The target was a NifU family protein from Fervidicoccus (possibly a single domain of it): MRTEEIFEKAREEYNKYRDPEARAEIVEVDEGKGEAVIKIEGSFCRTCGVDDWIDDFKYVLEDLGVKAKIVEYEIYHERDEAKARFRIEIPKK

The starting nanobody, numbered sequentially along the chain like the target, was: QVQLVESGGGLVQAGGSLRLSCAASGRTERIRVIGWFRQAPGKEREIVGAIRWRRGRTYYADSVRGRVTISRDYAQNTVYLQMNSLKPEDTAVYYCAAFRYPAYFRGPKTPPRDYWGQGTQVTVSS

The two are predicted to dock like this:
């Protein structure tokens, strides 16, 4: 499964139970690095525990069977938006 | 799947202390939060607190803040709820629940909770 396909499945699963409090969109995908930049919008930016909402995307990726980490992220409180870069590694069987 | 078993409930006098246990078994690798809830007669179930499994970070509801502590034992896959200075209003059935996603615990939608225990009764007499 390609990087883009994995991130698209993660986006769908993330939004299923979190929209409209947090909604994820894919901004860009780097197949060579196995990375994507994800924009997450919603009222969660005004709450305590913003990191839990970003971590959730990583956990959705892990539940799809990949190793995932958050490379970096930034919160834009004025726009109720976060951007986060995730990196995945697809395990060999 | 995952099974959760609460224990440690019972009758205790006001001002006393009690420690509840939530033992998890089965496929626990996707569990990231364990929460404690309670339901008193005639009331809706309410959260008591929760713990992030890997990081150990805790959350406590305002109604119990300062009187409860949640901790974990990795070796036994067990989470504890230590309750002190118990009051008659703490009388309830106490449940543990396991969640795959920390933000579900805080979100407006209640996702399918992956697993619930059967509950253990705590009765605080005056």
């Amino acid at each position: 499964m390609r990087t883009e396909e994995i991130f698209e499945k993660a986006r769908e699963e993330y939004n299923k139970y979190r929209d409209p409090e947090a909604r994820a969109e894919i901004v860009e995908v780097d197949e060579g690095k196995g990375e994507a930049v994800i924009k997450i919008e919603g009222s969660f930016c005004r709450t305590c525990g913003v990191d839990d909402w970003i971590d959730d995307f990583k956990y959705v990726l892990e539940d799809l069977g990949v190793k995932a980490k958050i490379v970096e992220y930034e919160i834009y409180h004025e726009r109720d938006e976060a951007k986060a870069r995730f990196r995945i590694e697809i395990p060999k069987k | 799947q995952v099974q959760l078993v609460e224990s440690g409930g019972g009758l205790v006098q006001a001002g006393g202390s009690l420690r509840l246990s939530c033992a998890a078994s089965g496929r626990t690798e996707r569990i990231r939060v364990i929460g404690w809830f309670r339901q008193a007669p005639g009331k809706e179930r309410e959260i008591v607190g929760a713990i992030r499994w890997r990081r150990g970070r805790t959350y406590y509801a305002d109604s119990v803040r300062g009187r409860v502590t949640i901790s974990r034992d990795y070796a036994q896959n067990t989470v504890y709820l230590q309750m002190n200075s118990l009051k008659p209003e703490d009388t309830a059935v106490y449940y543990c629940a396991a969640f795959r996603y920390p933000a579900y615990f805080r979100g407006p939608k209640t996702p399918p909770r992956d697993y619930w225990g059967q509950g253990t009764q705590v009765t605080v007499s005056s």

All structures and outcomes here were computed, and none was confirmed by experiment.

## Round 1: K109D + P112K

In the binder's CDR3, Lys109 and Pro112 both lay against target Tyr17, and Lys109 also hydrogen-bonded to the backbone of target Asp19. The double mutant came out behind in the prediction and could not be placed reliably on the target. A carboxylate near Asp19 may have been repelled, or losing the proline may have loosened the loop.

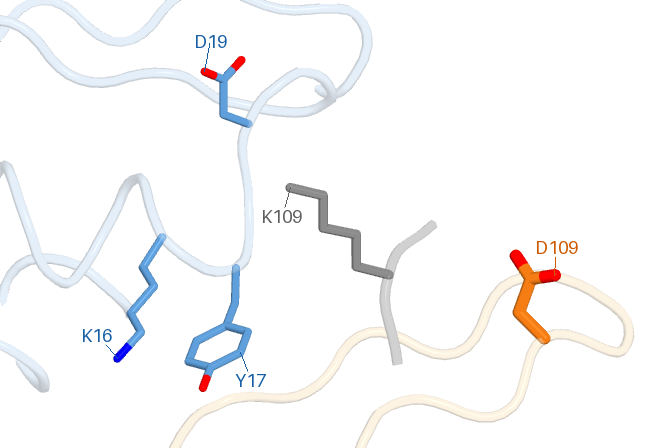
K109D overlaid on the earlier pose near target Tyr17 and Asp19, with the old side chain gray, the new one orange and target residues blue. In every panel, a dashed line is a polar contact in that particular model; the text counts only contacts that most of the models share.

## Round 2: A103Y + G107I + K109I

These CDR3 mutations replaced Ala103, which sat against target Trp53 and Asp56 and hydrogen-bonded to the latter through its backbone; Gly107, which grazed Trp53; and Lys109, beside target Tyr17. The result was a large predicted loss, with no dependable binding geometry. Bulky side chains at two small positions may have crowded the helix carrying Trp53.

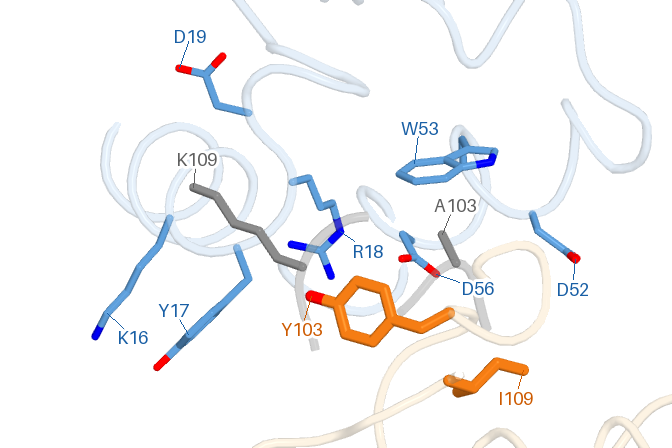
A103Y and K109I overlaid on the earlier pose near target Tyr17, Trp53 and Asp56.

## Round 3: R52S + P102Y + R106V

Arg52 in CDR2 formed salt bridges with target Asp52 and Asp55 and a hydrogen bond to target Tyr59. In CDR3, Pro102 rested on target Asp52 and Tyr59, while Arg106 also paired with Asp52. The triple mutant was a far better predicted binder and became the current lead.

Tyr102 lay across target Gly49, Asp52 and Trp53, with a backbone hydrogen bond to Asp56. Val106 met Trp53, and Ser52 only brushed Asp52. Close packing around the tryptophan probably outweighed the lost salt bridges, which cost desolvation and side-chain freedom to form, although no mutation could be credited individually.

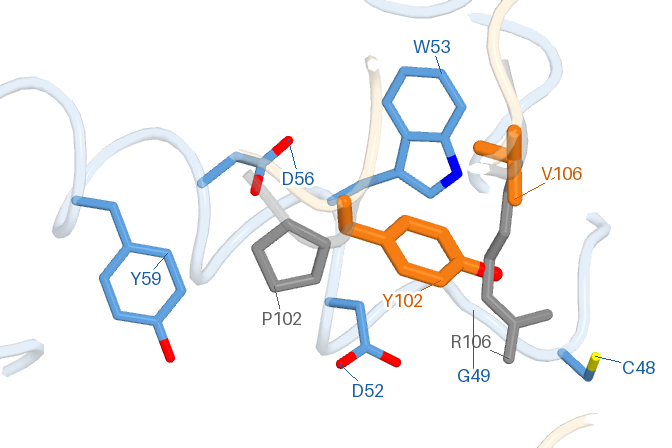
P102Y and R106V beside target Gly49, Asp52, Trp53 and Asp56.

## Round 4: K109N

In the current lead, Lys109 leaned on target Tyr17. Substituting asparagine was predicted to be neutral and was not retained. The shorter side chain hardly reached the ring, suggesting that this contact mattered little in this background.

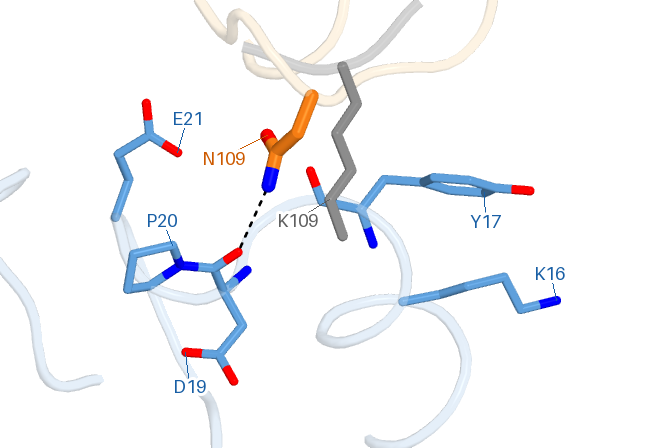
K109N near target Tyr17 and Asp19.

## Round 5: R30L + R32N + Y101F

In CDR1, Arg30 formed a salt bridge with target Asp63, while Arg32 paired with Glu62 and Asp63 and touched target Tyr59. Tyr101 in CDR3 contacted target Arg18, Asp56, Tyr59, Val60 and Asp63, hydrogen-bonding to the last. By the model, the variant was less likely to bind.

Leu30 lost touch with the target, Asn32 kept only Tyr59, and Phe101 retained Asp56, Tyr59 and Val60. Together the mutations removed charged and hydroxyl partners from the acidic Glu62–Asp63 patch, which probably explained the loss.

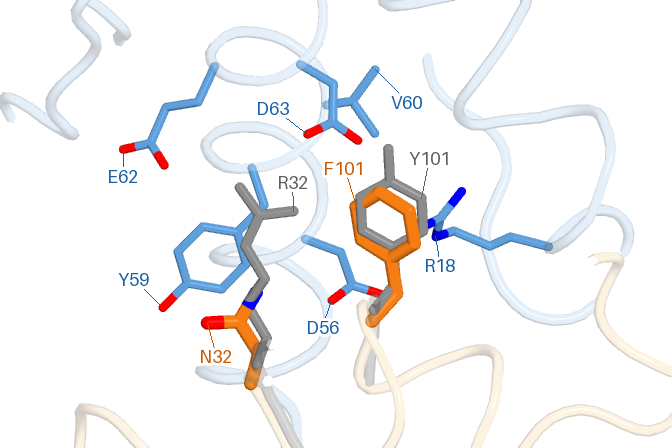
Y101F and R32N beside target Tyr59, Val60, Glu62 and Asp63.

## Round 6: R57T + P108R

Arg57 in CDR2 paired with target Asp52 and hydrogen-bonded to the backbone of Cys48; Pro108 in CDR3 touched target Glu21. This pair came out ahead in the prediction and was carried forward.

Thr57 made no lasting contact, whereas Arg108 lay against Glu21 and added a hydrogen bond through the backbone. Moving a positive charge toward Glu21 may have helped, but the mutations were not separated, and that contact came and went in later models.

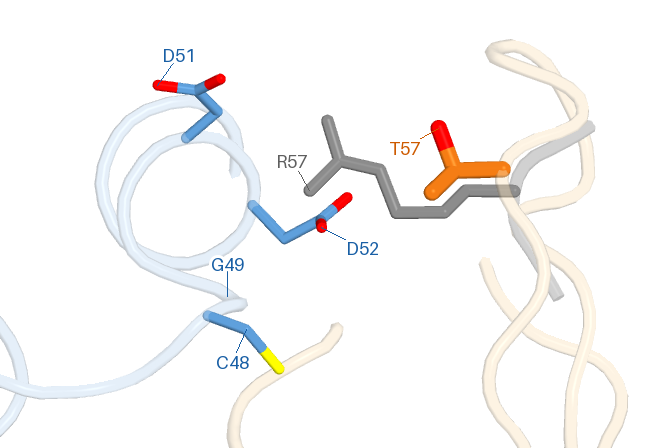
R57T near target Cys48, Asp51 and Asp52.

## Round 7: T110A

Thr110 in CDR3 only skimmed target Tyr17. Trimming it to alanine was predicted to be beneficial, and the variant became the current lead. Ala110 had no stable contact with the target, so the interface did not explain the gain; removing a β-branched side chain may have eased the loop's conformation.

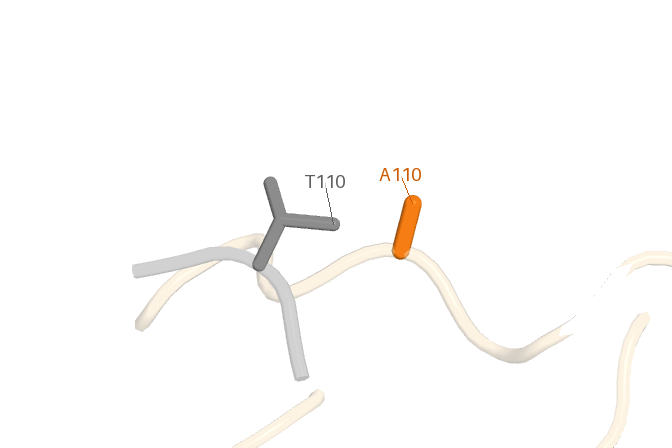
T110A with the old binder overlaid on the new pose and no target residue close enough to show.

## Round 8: F105L + K109N + P111G

Of these CDR3 residues, only Lys109 consistently touched the target, at Tyr17. The combination was a poorer predicted binder. Asn109 still met Tyr17, Gly111 grazed it and Leu105 stayed clear. With contacts so little changed at these sites, a more flexible or less well-packed loop was a possible cause.

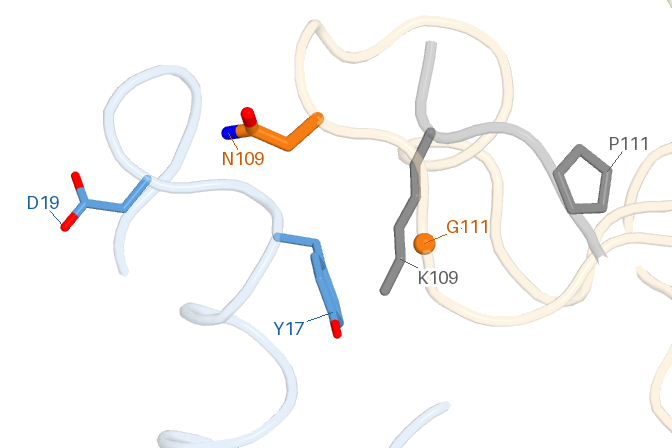
K109N and P111G near target Tyr17 and Asp19, with the old binder overlaid on the new pose.

## Round 9: K109N + P111G

Lys109, on target Tyr17, and the noncontacting Pro111 were changed again, this time with Phe105 intact. The variant fell far behind in the prediction. Asn109 scarcely reached Tyr17, and Gly111 made no lasting contact. Exchanging rigid proline for glycine may have raised the cost of ordering CDR3, though the contacts did not show why this loss exceeded the previous one.

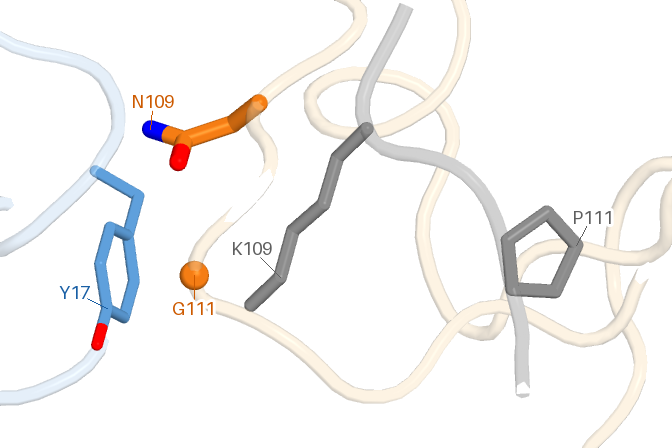
K109N and P111G near target Tyr17.

## Round 10: F99A + K109N

Phe99, near the start of CDR3, had no regular target partner, while Lys109 lay on target Tyr17. The prediction was essentially unchanged, and the current lead stayed. Asn109 hydrogen-bonded to the backbone of target Asp19, and Ala99 remained out of contact. Binder Arg55 and Thr57 gained polar links to target Asp52 as binder Tyr59 lost its own, so these shifts may have cancelled.

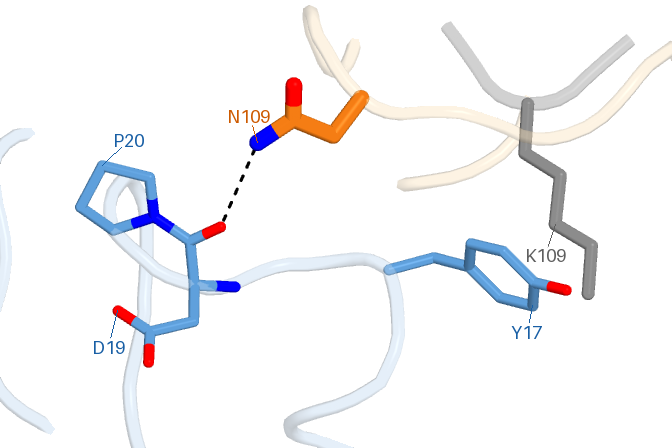
K109N near target Tyr17 and Asp19, with the old binder overlaid on the new pose.

## Round 11: I34M + K109N + P111G

Ile34 in CDR1, which did not engage the target, was mutated along with Pro111 and the Tyr17-facing Lys109. This set was predicted to be deleterious. Met34 remained uninvolved, Asn109 bonded to the backbone of target Asp19, and Gly111 brushed Tyr17. The added hydrogen bond apparently could not offset the loss of the lysine and proline.

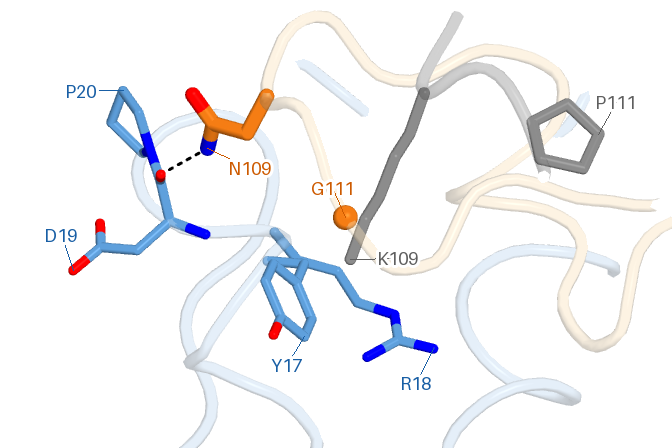
K109N and P111G near target Tyr17 and Asp19, with the old binder overlaid on the new pose.

## Round 12: V33A + F99A + K109N

Val33 in CDR1 and Phe99 both lacked persistent target contacts, unlike Lys109 at target Tyr17. The variant came out about level in the prediction and was set aside. Neither alanine engaged the target, and Asn109 reached both Tyr17 and the Asp19 backbone. Binder Arg54 lost target Tyr59 and Glu62 while Arg55 and Thr57 gained target Asp52, perhaps an even trade.

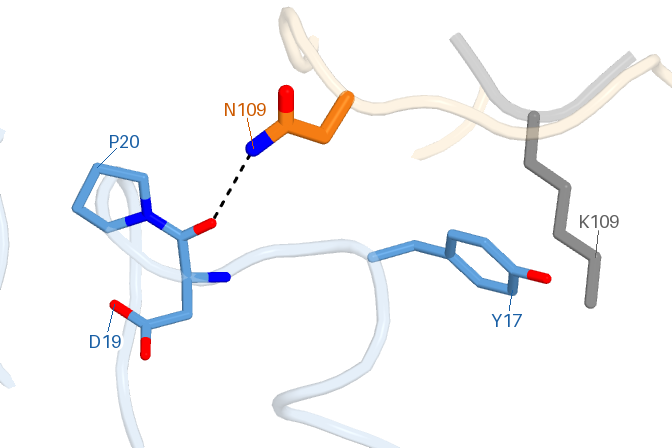
K109N beside target Tyr17, Asp19 and Pro20, with the old binder overlaid on the new pose.

## Round 13: K109N + P112D

Lys109 touched target Tyr17, but Pro112 no longer did so consistently. Replacing both gave a predicted loss. Asn109 made only glancing contact with Tyr17, and Asp112 found no partner. Lost rigidity or a more negative loop facing an acidic surface could have been responsible.

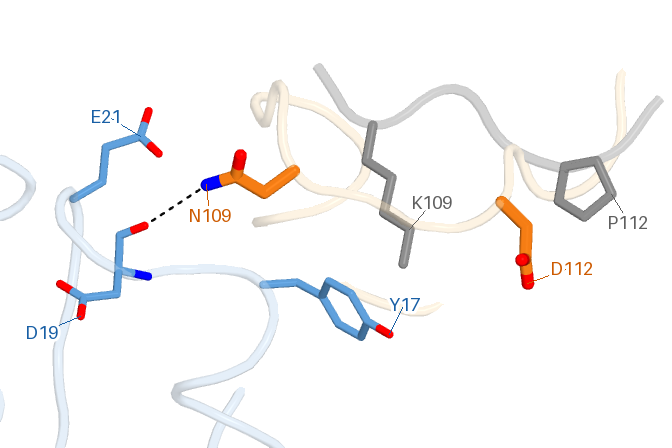
K109N and P112D near target Tyr17, Asp19 and Glu21, with the old binder overlaid on the new pose.

## Round 14: R113A

Arg113, late in CDR3, had no sustained contact with the target. By the model, the alanine mutant was much less likely to bind, and its placement became uncertain. Direct contacts could not account for this; the arginine may have supported the loop's shape or supplied long-range attraction.

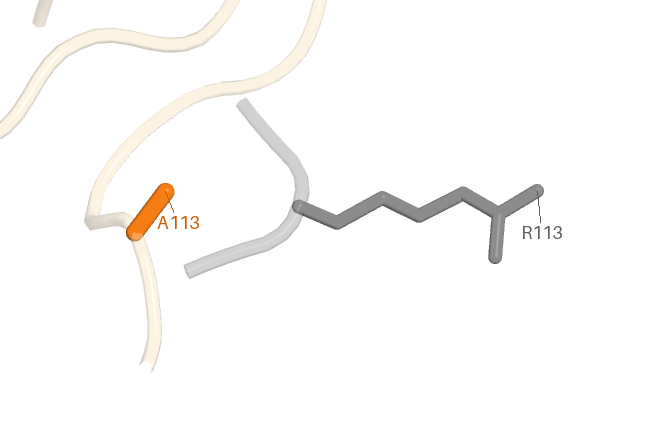
R113A overlaid on the earlier pose, with no target residue close enough to show.

## Round 15: R54F + Y102L

Arg54 in CDR2 lay on target Tyr59 and paired with Glu62, while Tyr102 covered target Gly49, Asp52 and Trp53. The double mutant was a much poorer predicted binder.

Phe54 had no salt bridge and hardly met Tyr59. Leu102 kept Asp52, Trp53 and the backbone hydrogen bond to Asp56, but no longer reached Gly49. Either the missing charge or the smaller, nonaromatic side chain at 102 could have caused the decline.

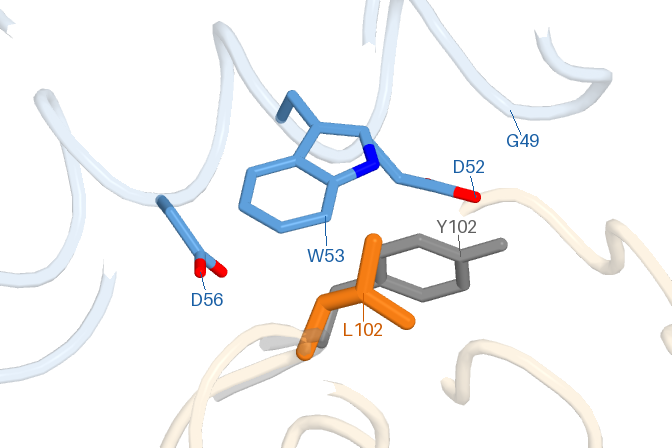
Y102L beside target Gly49, Asp52, Trp53 and Asp56.

## Round 16: K109N

Lys109, still against target Tyr17, was again changed alone, now in a lead carrying R57T + P108R + T110A. This time the mutation came out behind in the prediction. Asn109 touched Tyr17 and bonded to the backbone of target Asp19, so the contacts did not explain the loss. Its effect seemed to depend on background, and it may have contributed to the losses in rounds 8, 9, 11 and 13.

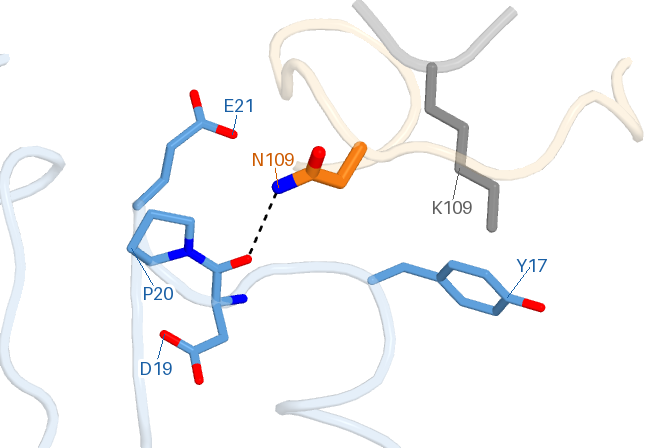
K109N near target Tyr17, Asp19 and Glu21, with the old binder overlaid on the new pose.

## What the predictions favored

The best design was the round 7 lead, carrying R52S + R57T + P102Y + R106V + P108R + T110A. It had a confidently modelled interface and was a far better predicted binder than the start.

Its sequence was: QVQLVESGGGLVQAGGSLRLSCAASGRTERIRVIGWFRQAPGKEREIVGAISWRRGTTYYADSVRGRVTISRDYAQNTVYLQMNSLKPEDTAVYYCAAFRYYAYFVGRKAPPRDYWGQGTQVTVSS

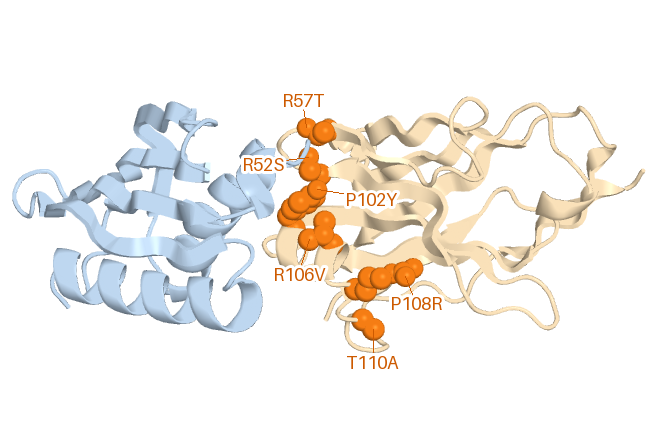
The final complex, with the target pale blue, the binder pale orange and side chains differing from the start as orange spheres.

The predictions favored a CDR3 fitted closely to the target helix bearing Asp52, Trp53 and Asp56. That meant an aromatic ring at binder position 102, a small residue at 103 and a compact hydrophobic one at 106, with the backbone of 102 and 103 hydrogen-bonding to Asp56. Binder Tyr101 covered target Tyr59 and Val60, while Tyr104 and Lys109 met target Tyr17.

The favored placement of charge was selective. Binder Arg30, Arg32, Arg54 and Arg100 served target Glu62 and Asp63, and Arg55 paired with Asp55. Around target Asp52, neutral hydrogen bonds from binder Ser52 and Tyr59 sufficed. Away from direct contact, the model preferred alanine at 110 and arginine at 113.

On the weaker evidence of combined mutations, the predictions argued against stripping polar partners from Glu62 and Asp63, adding bulk at 103 and 107, placing acids at 109 or 112, and replacing Pro111 or Pro112.